The target is large ribosomal subunit protein bL17 from Ureaplasma parvum serovar 3: MSYINKPGKTRAWRKMVSRQQVSDVISHGSIVTTKTKAKESQRHVDHLITLAKKNTLASRRAAAAILLGTNQHSADDLLRKLFNELGPKYANRAGGYTRVIKLGNRPGDNTEEAVLQLV

The starting antibody Fv, its heavy (HC) and light (LC) chains each numbered sequentially, is: VH: QVQLVQSGAEVKKPGASVKVSCKGSGYLFKYYFIHWVRQAPGQRLEWIGEIYGYGRYEKYNQKFKGRVTLTVDISASTAYMELSSLRSEDTAVYYCARPNYGRAFDIWGQGTLVTVSS VL: DVVMTQSPLSLPVTPGEPASISCRSSQSLLDSYGGSDLNWYLQKPGQSPQLLIYGVSLRASGVPDRFSGSGSGTDFTLKISRVEAEDVGVYYCMQDSFDPPTFGQGTKVEIK

Folding the sequences together gives this model.
Amino acid sequence: MSYINKPGKTRAWRKMVSRQQVSDVISHGSIVTTKTKAKESQRHVDHLITLAKKNTLASRRAAAAILLGTNQHSADDLLRKLFNELGPKYANRAGGYTRVIKLGNRPGDNTEEAVLQLV
Amino acid sequence: QVQLVQSGAEVKKPGASVKVSCKGSGYLFKYYFIHWVRQAPGQRLEWIGEIYGYGRYEKYNQKFKGRVTLTVDISASTAYMELSSLRSEDTAVYYCARPNYGRAFDIWGQGTLVTVSS
Amino acid sequence: DVVMTQSPLSLPVTPGEPASISCRSSQSLLDSYGGSDLNWYLQKPGQSPQLLIYGVSLRASGVPDRFSGSGSGTDFTLKISRVEAEDVGVYYCMQDSFDPPTFGQGTKVEIK
Repeated sequence: MSYINKPGKTRAWRKMVSRQQVSDVISHGSIVTTKTKAKESQRHVDHLITLAKKNTLASRRAAAAILLGTNQHSADDLLRKLFNELGPKYANRAGGYTRVIKLGNRPGDNTEEAVLQLV
Repeated sequence: QVQLVQSGAEVKKPGASVKVSCKGSGYLFKYYFIHWVRQAPGQRLEWIGEIYGYGRYEKYNQKFKGRVTLTVDISASTAYMELSSLRSEDTAVYYCARPNYGRAFDIWGQGTLVTVSS
Repeated sequence: DVVMTQSPLSLPVTPGEPASISCRSSQSLLDSYGGSDLNWYLQKPGQSPQLLIYGVSLRASGVPDRFSGSGSGTDFTLKISRVEAEDVGVYYCMQDSFDPPTFGQGTKVEIK
């Protein structure tokens, strides 16, 4: 008889954390997270901005399925910001809407952190 | 209403240091960069550096590296710029600014005049 | 550092006239994504700078549509279609494509 210890997080939980991080970037312009999560979220933020530039009913629905509310904005507020402000801001840019800035290792566990920010 | 409020004017002698404060209000301070820009009389604007409102990241214009230190106090929503070994050519108005996106500075402090005279 | 050169440095205008300010960079600001990080600021007498244009052509919040920006590569232009008395001050371009970000020397616009 053996005991199996399975550390980790559920797939649904990881998806919710990713959506919250992406929503925080749209809402506040930047977040602090791990370097790995910053790189992963960068692709999702770039995707959202691409949807905003298309600005179709389909692209709005796709973005709405991703965005969550933040401390400062409801999900609907973020959808409006994405399409009315960020889409136009990046209309003449074919990518590279974010950058990752390394912060070094955080105290305690030496996990490498980074800022993910809109450019 | 988002605003940045800076500390008052300072008069310093060459060789001294100055520390200018910049208090942010109306937004979540730790999520935003604060930049510092100066303008000597009759001169163009000059970027000094940036600090993340969460701290732990600063970048300096290489012309000032070694003389400038940027810090933040998250609990006070305040950024600080300290410039050491002051020279007469450091006489300028010093501004803090918050970017919209990238380094498009859409919110500016009122400016702090630093005068360096013997 | 990227050098930003503005012309003219002084621009006296009559109210209602158009104005045009040129900004040239010492190297191309065009990035690999087809964008350029070129911004324009106005510093009115006795005031802090205020953002007018970002990303070459995007008006900042509250900026009247008489202000427009254009250009690419090394050559950029700010146009004011009809200058008003409140438009006096010094106009600066700024590049944010390269570190450190750098400003032009300014163009002083004065009303006659």

Every structure and every effect on binding described here is a computational prediction, not a measurement.

Does changing HC Tyr31 to His and HC Asp106 to Gly hurt or help binding? It is predicted to help. The starting design has no reliable placement, whereas HC His31 now rests against target His28 and hydrogen-bonds with Ser30. HC Gly106 makes no lasting contact, though either substitution could contribute. This mutant becomes the incumbent, the best design so far and the base for further substitutions.

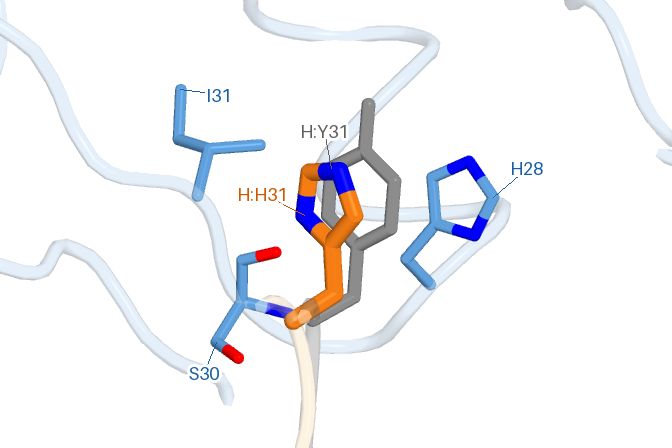
HC Tyr31 to His beside target His28, Ser30 and Ile31, with the old side chain gray, the new one orange and target residues blue. Each close-up shows one of several predicted models, with close polar atoms joined by dashes; a bond that most other predictions lack is treated as absent in the text.

Would a mutant with HC Tyr52 to Leu and HC Tyr101 to Phe outcompete the incumbent? No, it is expected to lose. In the incumbent, HC Tyr52 hydrogen-bonds to target Ser30 and covers Val32 and Val115, while HC Tyr101 meets target Leu86 and Lys89. The mutant cannot be placed confidently, so the cost of each substitution is unclear.

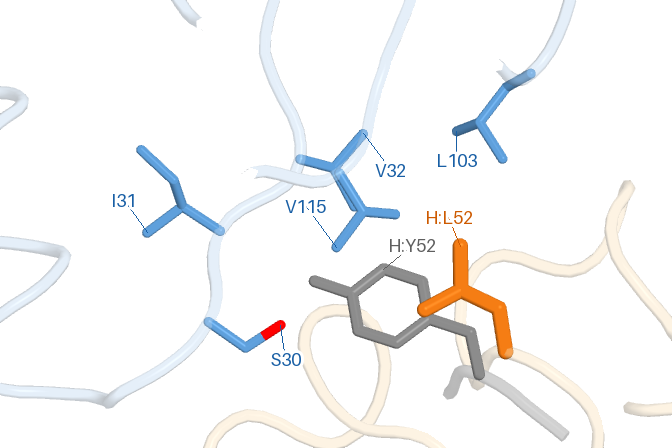
HC Tyr52 to Leu near target Ser30, Val32 and Val115.

How do HC Tyr52 to Phe, HC Tyr101 to Met and LC Asp31 to Gln affect binding strength? Predicted strength falls sharply, and no dependable complex emerges. Both tyrosine hydroxyls disappear, and neutral glutamine cannot reproduce the salt bridge from LC Asp31 to target Arg93. Any of these losses may matter.

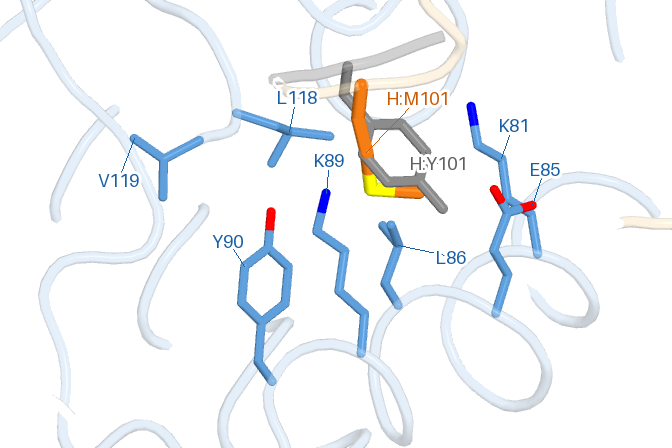
HC Tyr101 to Met near target Glu85, Leu86 and Lys89.

Does HC Tyr57 to Asn hurt or help? It is predicted to hurt, leaving the binder's position uncertain. The tyrosine lies against Ile101 on a target strand, and a short, polar asparagine probably covers that hydrophobic side chain poorly.

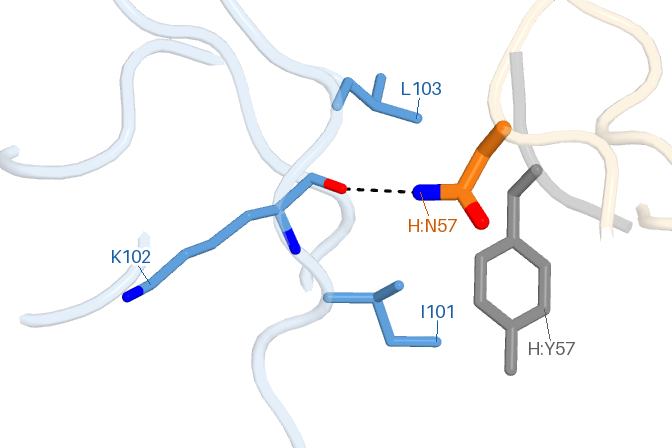
HC Tyr57 to Asn near target Ile101, Lys102 and Leu103.

Would HC Arg56 to Lys, HC Gly102 to Tyr and LC Leu58 to Gln together beat the incumbent? No, the mutant is predicted to lose badly, with no settled binding mode. HC Arg56 forms a salt bridge with target Glu113 and hydrogen-bonds to the backbone of Leu103, Gly104 and Asn105, a network lysine may not reproduce. The mutant also adds bulk where HC Gly102 grazes the target, and polarity where LC Leu58 leans on target Pro88 and Lys89.

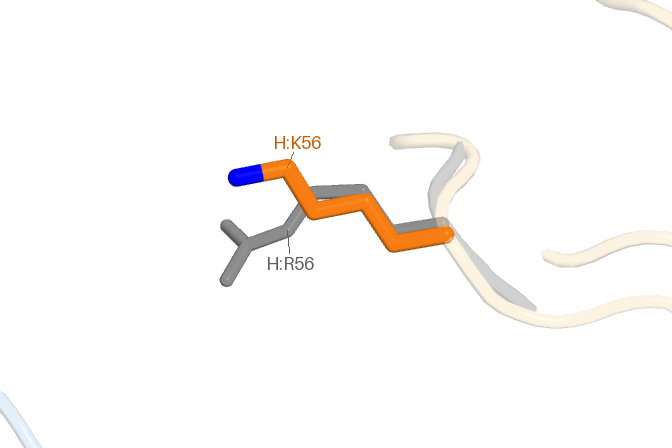
HC Arg56 to Lys, with the old binder overlaid on the new pose and no target residue close enough to draw.

What do HC Tyr32 to Asn, LC Asp31 to Tyr and LC Leu58 to Glu do to binding strength? Computed strength drops steeply, and the docking becomes unreliable. The mutant gives up a ring against target His28 and the charge paired with target Arg93, and trades the leucine on target Pro88 for an acid. Their effects cannot be separated.

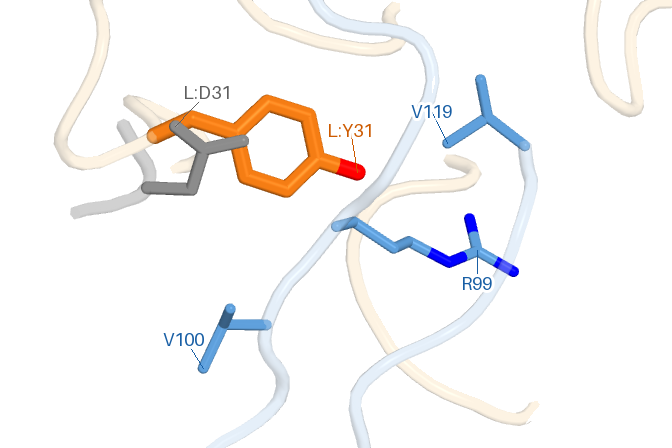
LC Asp31 to Tyr, with the old binder overlaid on the new pose, near target Arg99, Val100 and Val119.

Does HC Gly102 to Trp hurt or help? Neither, by prediction, so the incumbent stays. Glycine only brushes target Leu118 and Val119, while tryptophan reaches Arg99, Ile101, Gln117 and Val119. Losses elsewhere, including the hydrogen bond from HC Tyr52 to target Ser30, may offset the added packing.

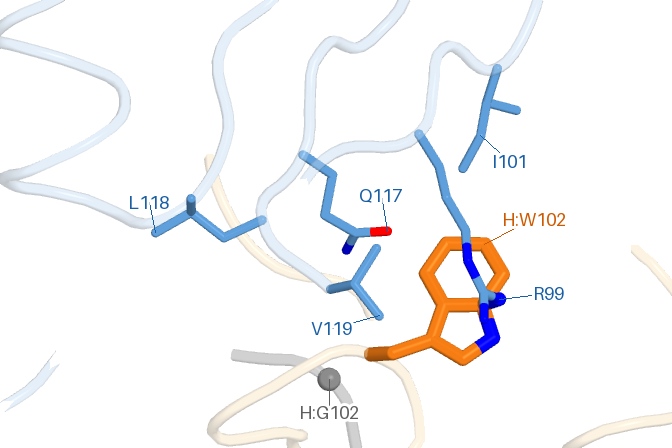
HC Gly102 to Trp near target Arg99, Ile101, Gln117 and Val119.

Would a mutant with HC Tyr52 to Val, HC Arg56 to Leu and LC Gly35 to Ser outcompete the incumbent? Plausibly not; they are modelled as evenly matched, and the incumbent stays. HC Val52 meets target Leu103 and Val115, HC Leu56 trades arginine's polar network for packing against target Asn105 and Arg106, and LC Ser35 adds a hydrogen bond to target Arg93. HC Tyr52 and HC Arg56 thus appear replaceable, at least in this combination.

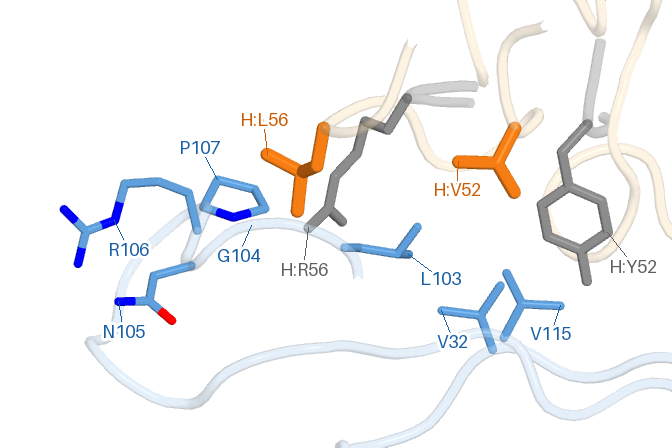
HC Arg56 to Leu and HC Tyr52 to Val near target Leu103, Asn105, Arg106 and Val115.

How does binding strength respond to HC Asn100 to Gln, LC Leu30 to Val and LC Leu58 to Val? Predicted strength rises greatly, and this mutant becomes the incumbent. The first two positions have no stable target contact before or after, and LC Val58 keeps target Pro88 but releases Lys89. Elsewhere, HC Tyr32 gains a hydrogen bond to target His28, and HC Tyr52 moves its own from target Ser30 to the Val32 backbone. These small shifts do not readily explain so large a gain.

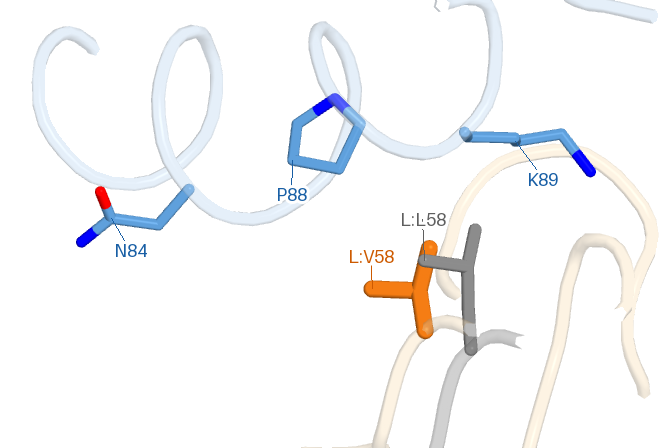
LC Leu58 to Val near target Asn84, Pro88 and Lys89.

Do HC His31 to Glu and LC Asp31 to Trp hurt or help? They are predicted to hurt severely. HC Glu31 holds target His28 and Ser30 but loses Ile31, while LC Trp31 lies against target Arg93 without a salt bridge. Packing may be a poor replacement for that charge pair, though neither substitution is tested alone.

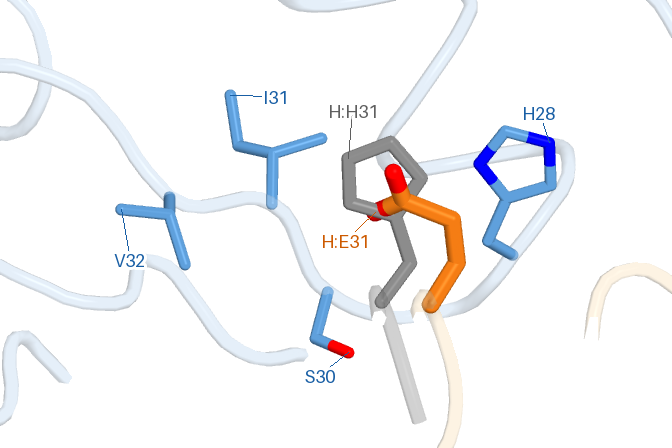
HC His31 to Glu near target His28, Ser30 and Ile31.

Would HC Leu28 to Thr, HC Tyr32 to Leu and LC Tyr33 to Trp give an edge over the incumbent? Probably not; predicted binding is about equal, and none is kept. HC Thr28 settles against target His28 and Gln72, and LC Trp33 adds packing with target Ala94. HC Leu32, however, loses the hydrogen bond and most contact with target His28, perhaps cancelling those gains.

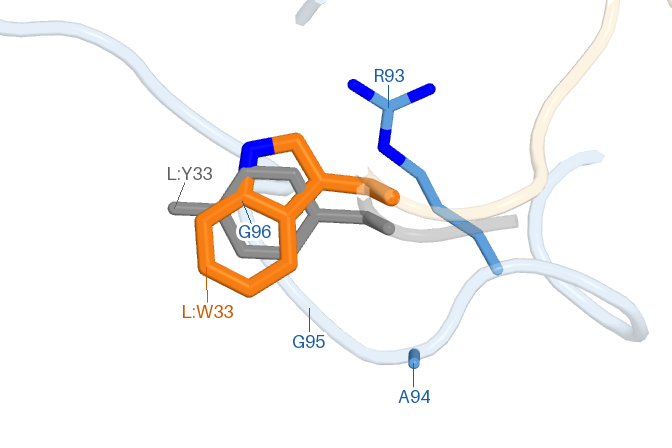
LC Tyr33 to Trp beside target Arg93, Ala94, Gly95 and Gly96.

What is the impact of LC Ser97 to Thr on binding strength? Modelled strength is essentially unaffected, and serine stays. Neither residue steadily touches the target, so the extra methyl group presumably has little to offer.

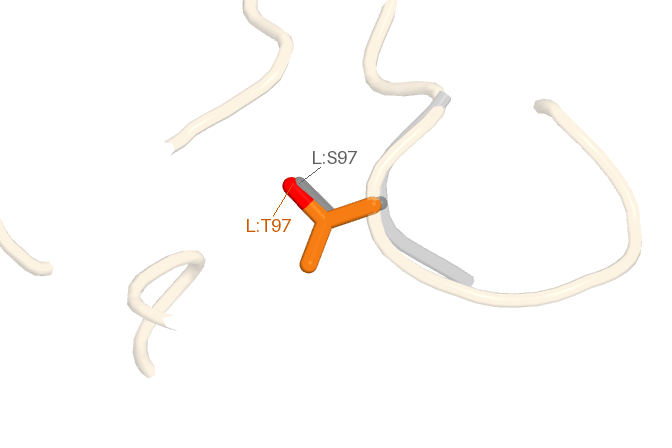
LC Ser97 to Thr, with no target residue close enough to draw.

Do HC His31 to Ser, HC Tyr52 to Trp and HC Arg56 to Phe hurt or help? They are expected to hurt greatly, leaving no trustworthy placement. The mutant removes the ring against target His28 and Ile31, enlarges the one on target Val32 and Val115, and drops the charge facing target Glu113. Lost contacts and crowding are both possible causes.

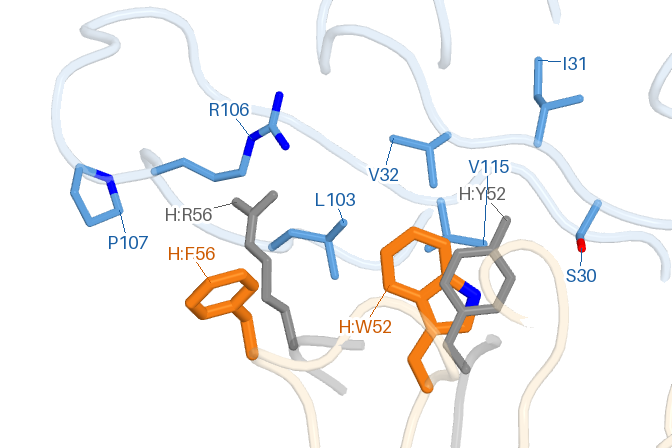
HC Arg56 to Phe and HC Tyr52 to Trp near target Val32, Leu103, Arg106 and Val115.

Would the LC Ser36 to Thr mutant outcompete the incumbent? Plausibly not; the prediction is a near tie, and serine stays. Neither residue holds a target contact. Elsewhere, a salt bridge forms between HC Glu50 and target Arg99 while some heavy-chain packing slips away.

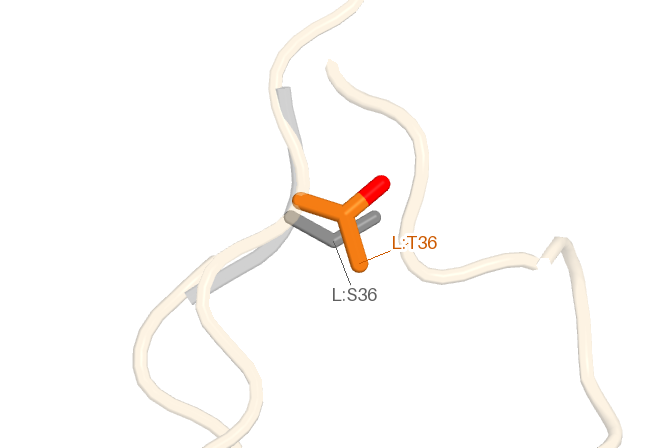
LC Ser36 to Thr, with no target residue near enough to show.

How does HC Leu28 to Ile affect binding strength? Predicted strength hardly moves, and leucine stays. It skims target His28, Asn71 and Gln72, whereas isoleucine sits against Asn71. Losses such as the salt bridge from LC Asp37 to target Lys89 may balance that closer fit.

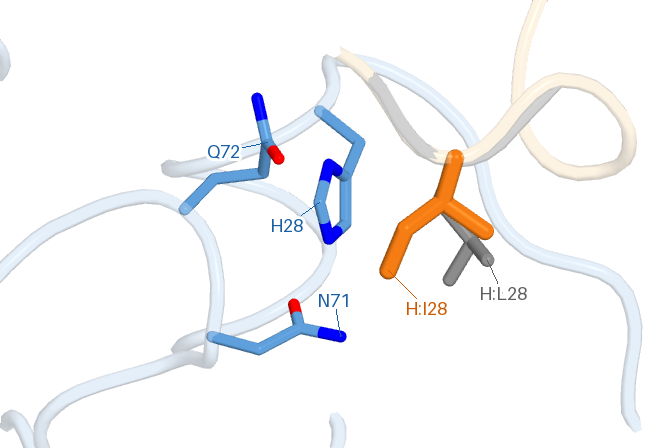
HC Leu28 to Ile near target His28, Asn71 and Gln72.

Do HC Arg56 to Trp and HC Tyr101 to Arg hurt or help? They are predicted to hurt badly, and the complex becomes ill-defined. Tryptophan cannot form arginine's salt bridge with target Glu113. HC Tyr101 rests against target Glu85, so a positive charge there might seem attractive, but any benefit is invisible in this pairing.

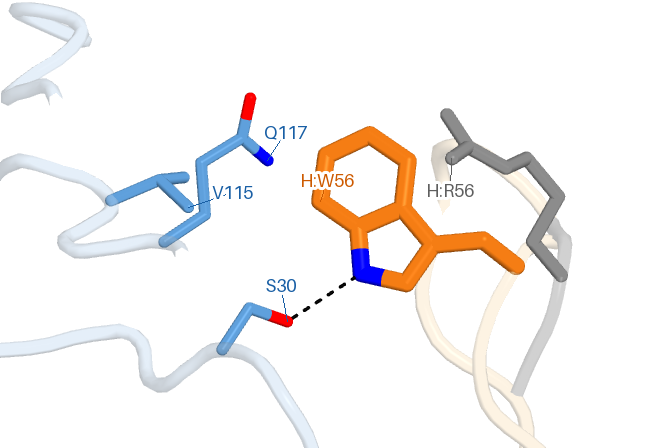
HC Arg56 to Trp, with the old binder overlaid on the new pose, near target Ser30, Val115 and Gln117.

Would the HC Gln100 to His mutant outcompete the incumbent? Yes, it is predicted to win, and it takes over. Glutamine has no steady partner, whereas histidine hydrogen-bonds to Glu85 on a target helix. Neighbouring HC Tyr101 also gains a hydrogen bond to the backbone of target Ile26 and packing against Gly29, so histidine may help both directly and by positioning its loop.

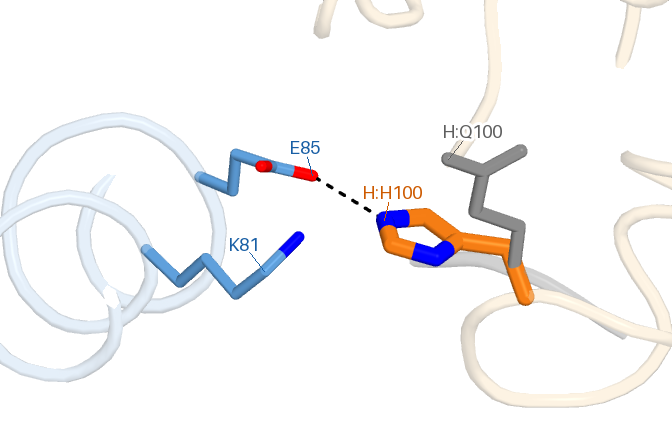
HC Gln100 to His near target Lys81 and Glu85.

The best design overall, predicted to bind far better than the start, carries HC Tyr31 to His, HC Asn100 to His, HC Asp106 to Gly, LC Leu30 to Val and LC Leu58 to Val: VH: QVQLVQSGAEVKKPGASVKVSCKGSGYLFKHYFIHWVRQAPGQRLEWIGEIYGYGRYEKYNQKFKGRVTLTVDISASTAYMELSSLRSEDTAVYYCARPHYGRAFGIWGQGTLVTVSS VL: DVVMTQSPLSLPVTPGEPASISCRSSQSLVDSYGGSDLNWYLQKPGQSPQLLIYGVSVRASGVPDRFSGSGSGTDFTLKISRVEAEDVGVYYCMQDSFDPPTFGQGTKVEIK

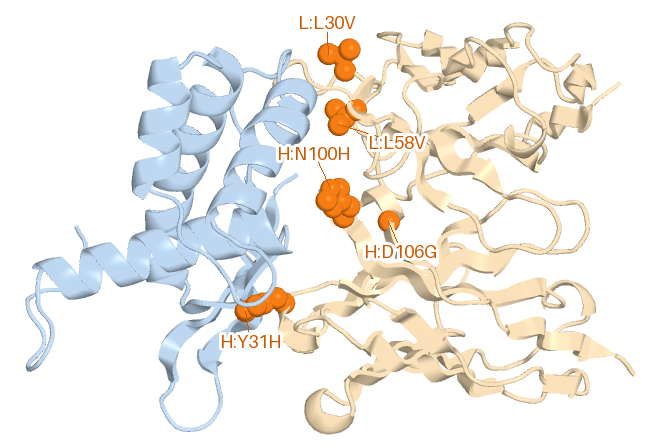
The whole final complex, with the target pale blue, the binder pale orange and side chains that differ from the start as orange spheres.

The predictions favor a binder that covers the target's hydrophobic strand residues with rings and supplies polar partners around them. HC His31 and HC Tyr32 engage target His28, HC Tyr52 and HC Tyr54 cover target Val32, and HC Arg56 pairs with target Glu113. Single substitutions give the clearest support, favoring tyrosine at HC 57 against target Ile101 and a hydrogen-bonding histidine at HC 100 beside target Glu85.

On the light chain, the favored design places acids at LC 31 and LC 37 opposite target Arg93 and Lys89, an aromatic ring at LC 33 along the target's Arg93 loop, and a compact hydrophobic residue at LC 58 against target Pro88.

The predictions discourage replacing LC Asp31 or HC Tyr101, making LC 58 polar, or putting an aromatic ring at HC 56, although each warning rests on combined substitutions. Extra packing alone, as with tryptophan at HC 102, need not improve predicted binding.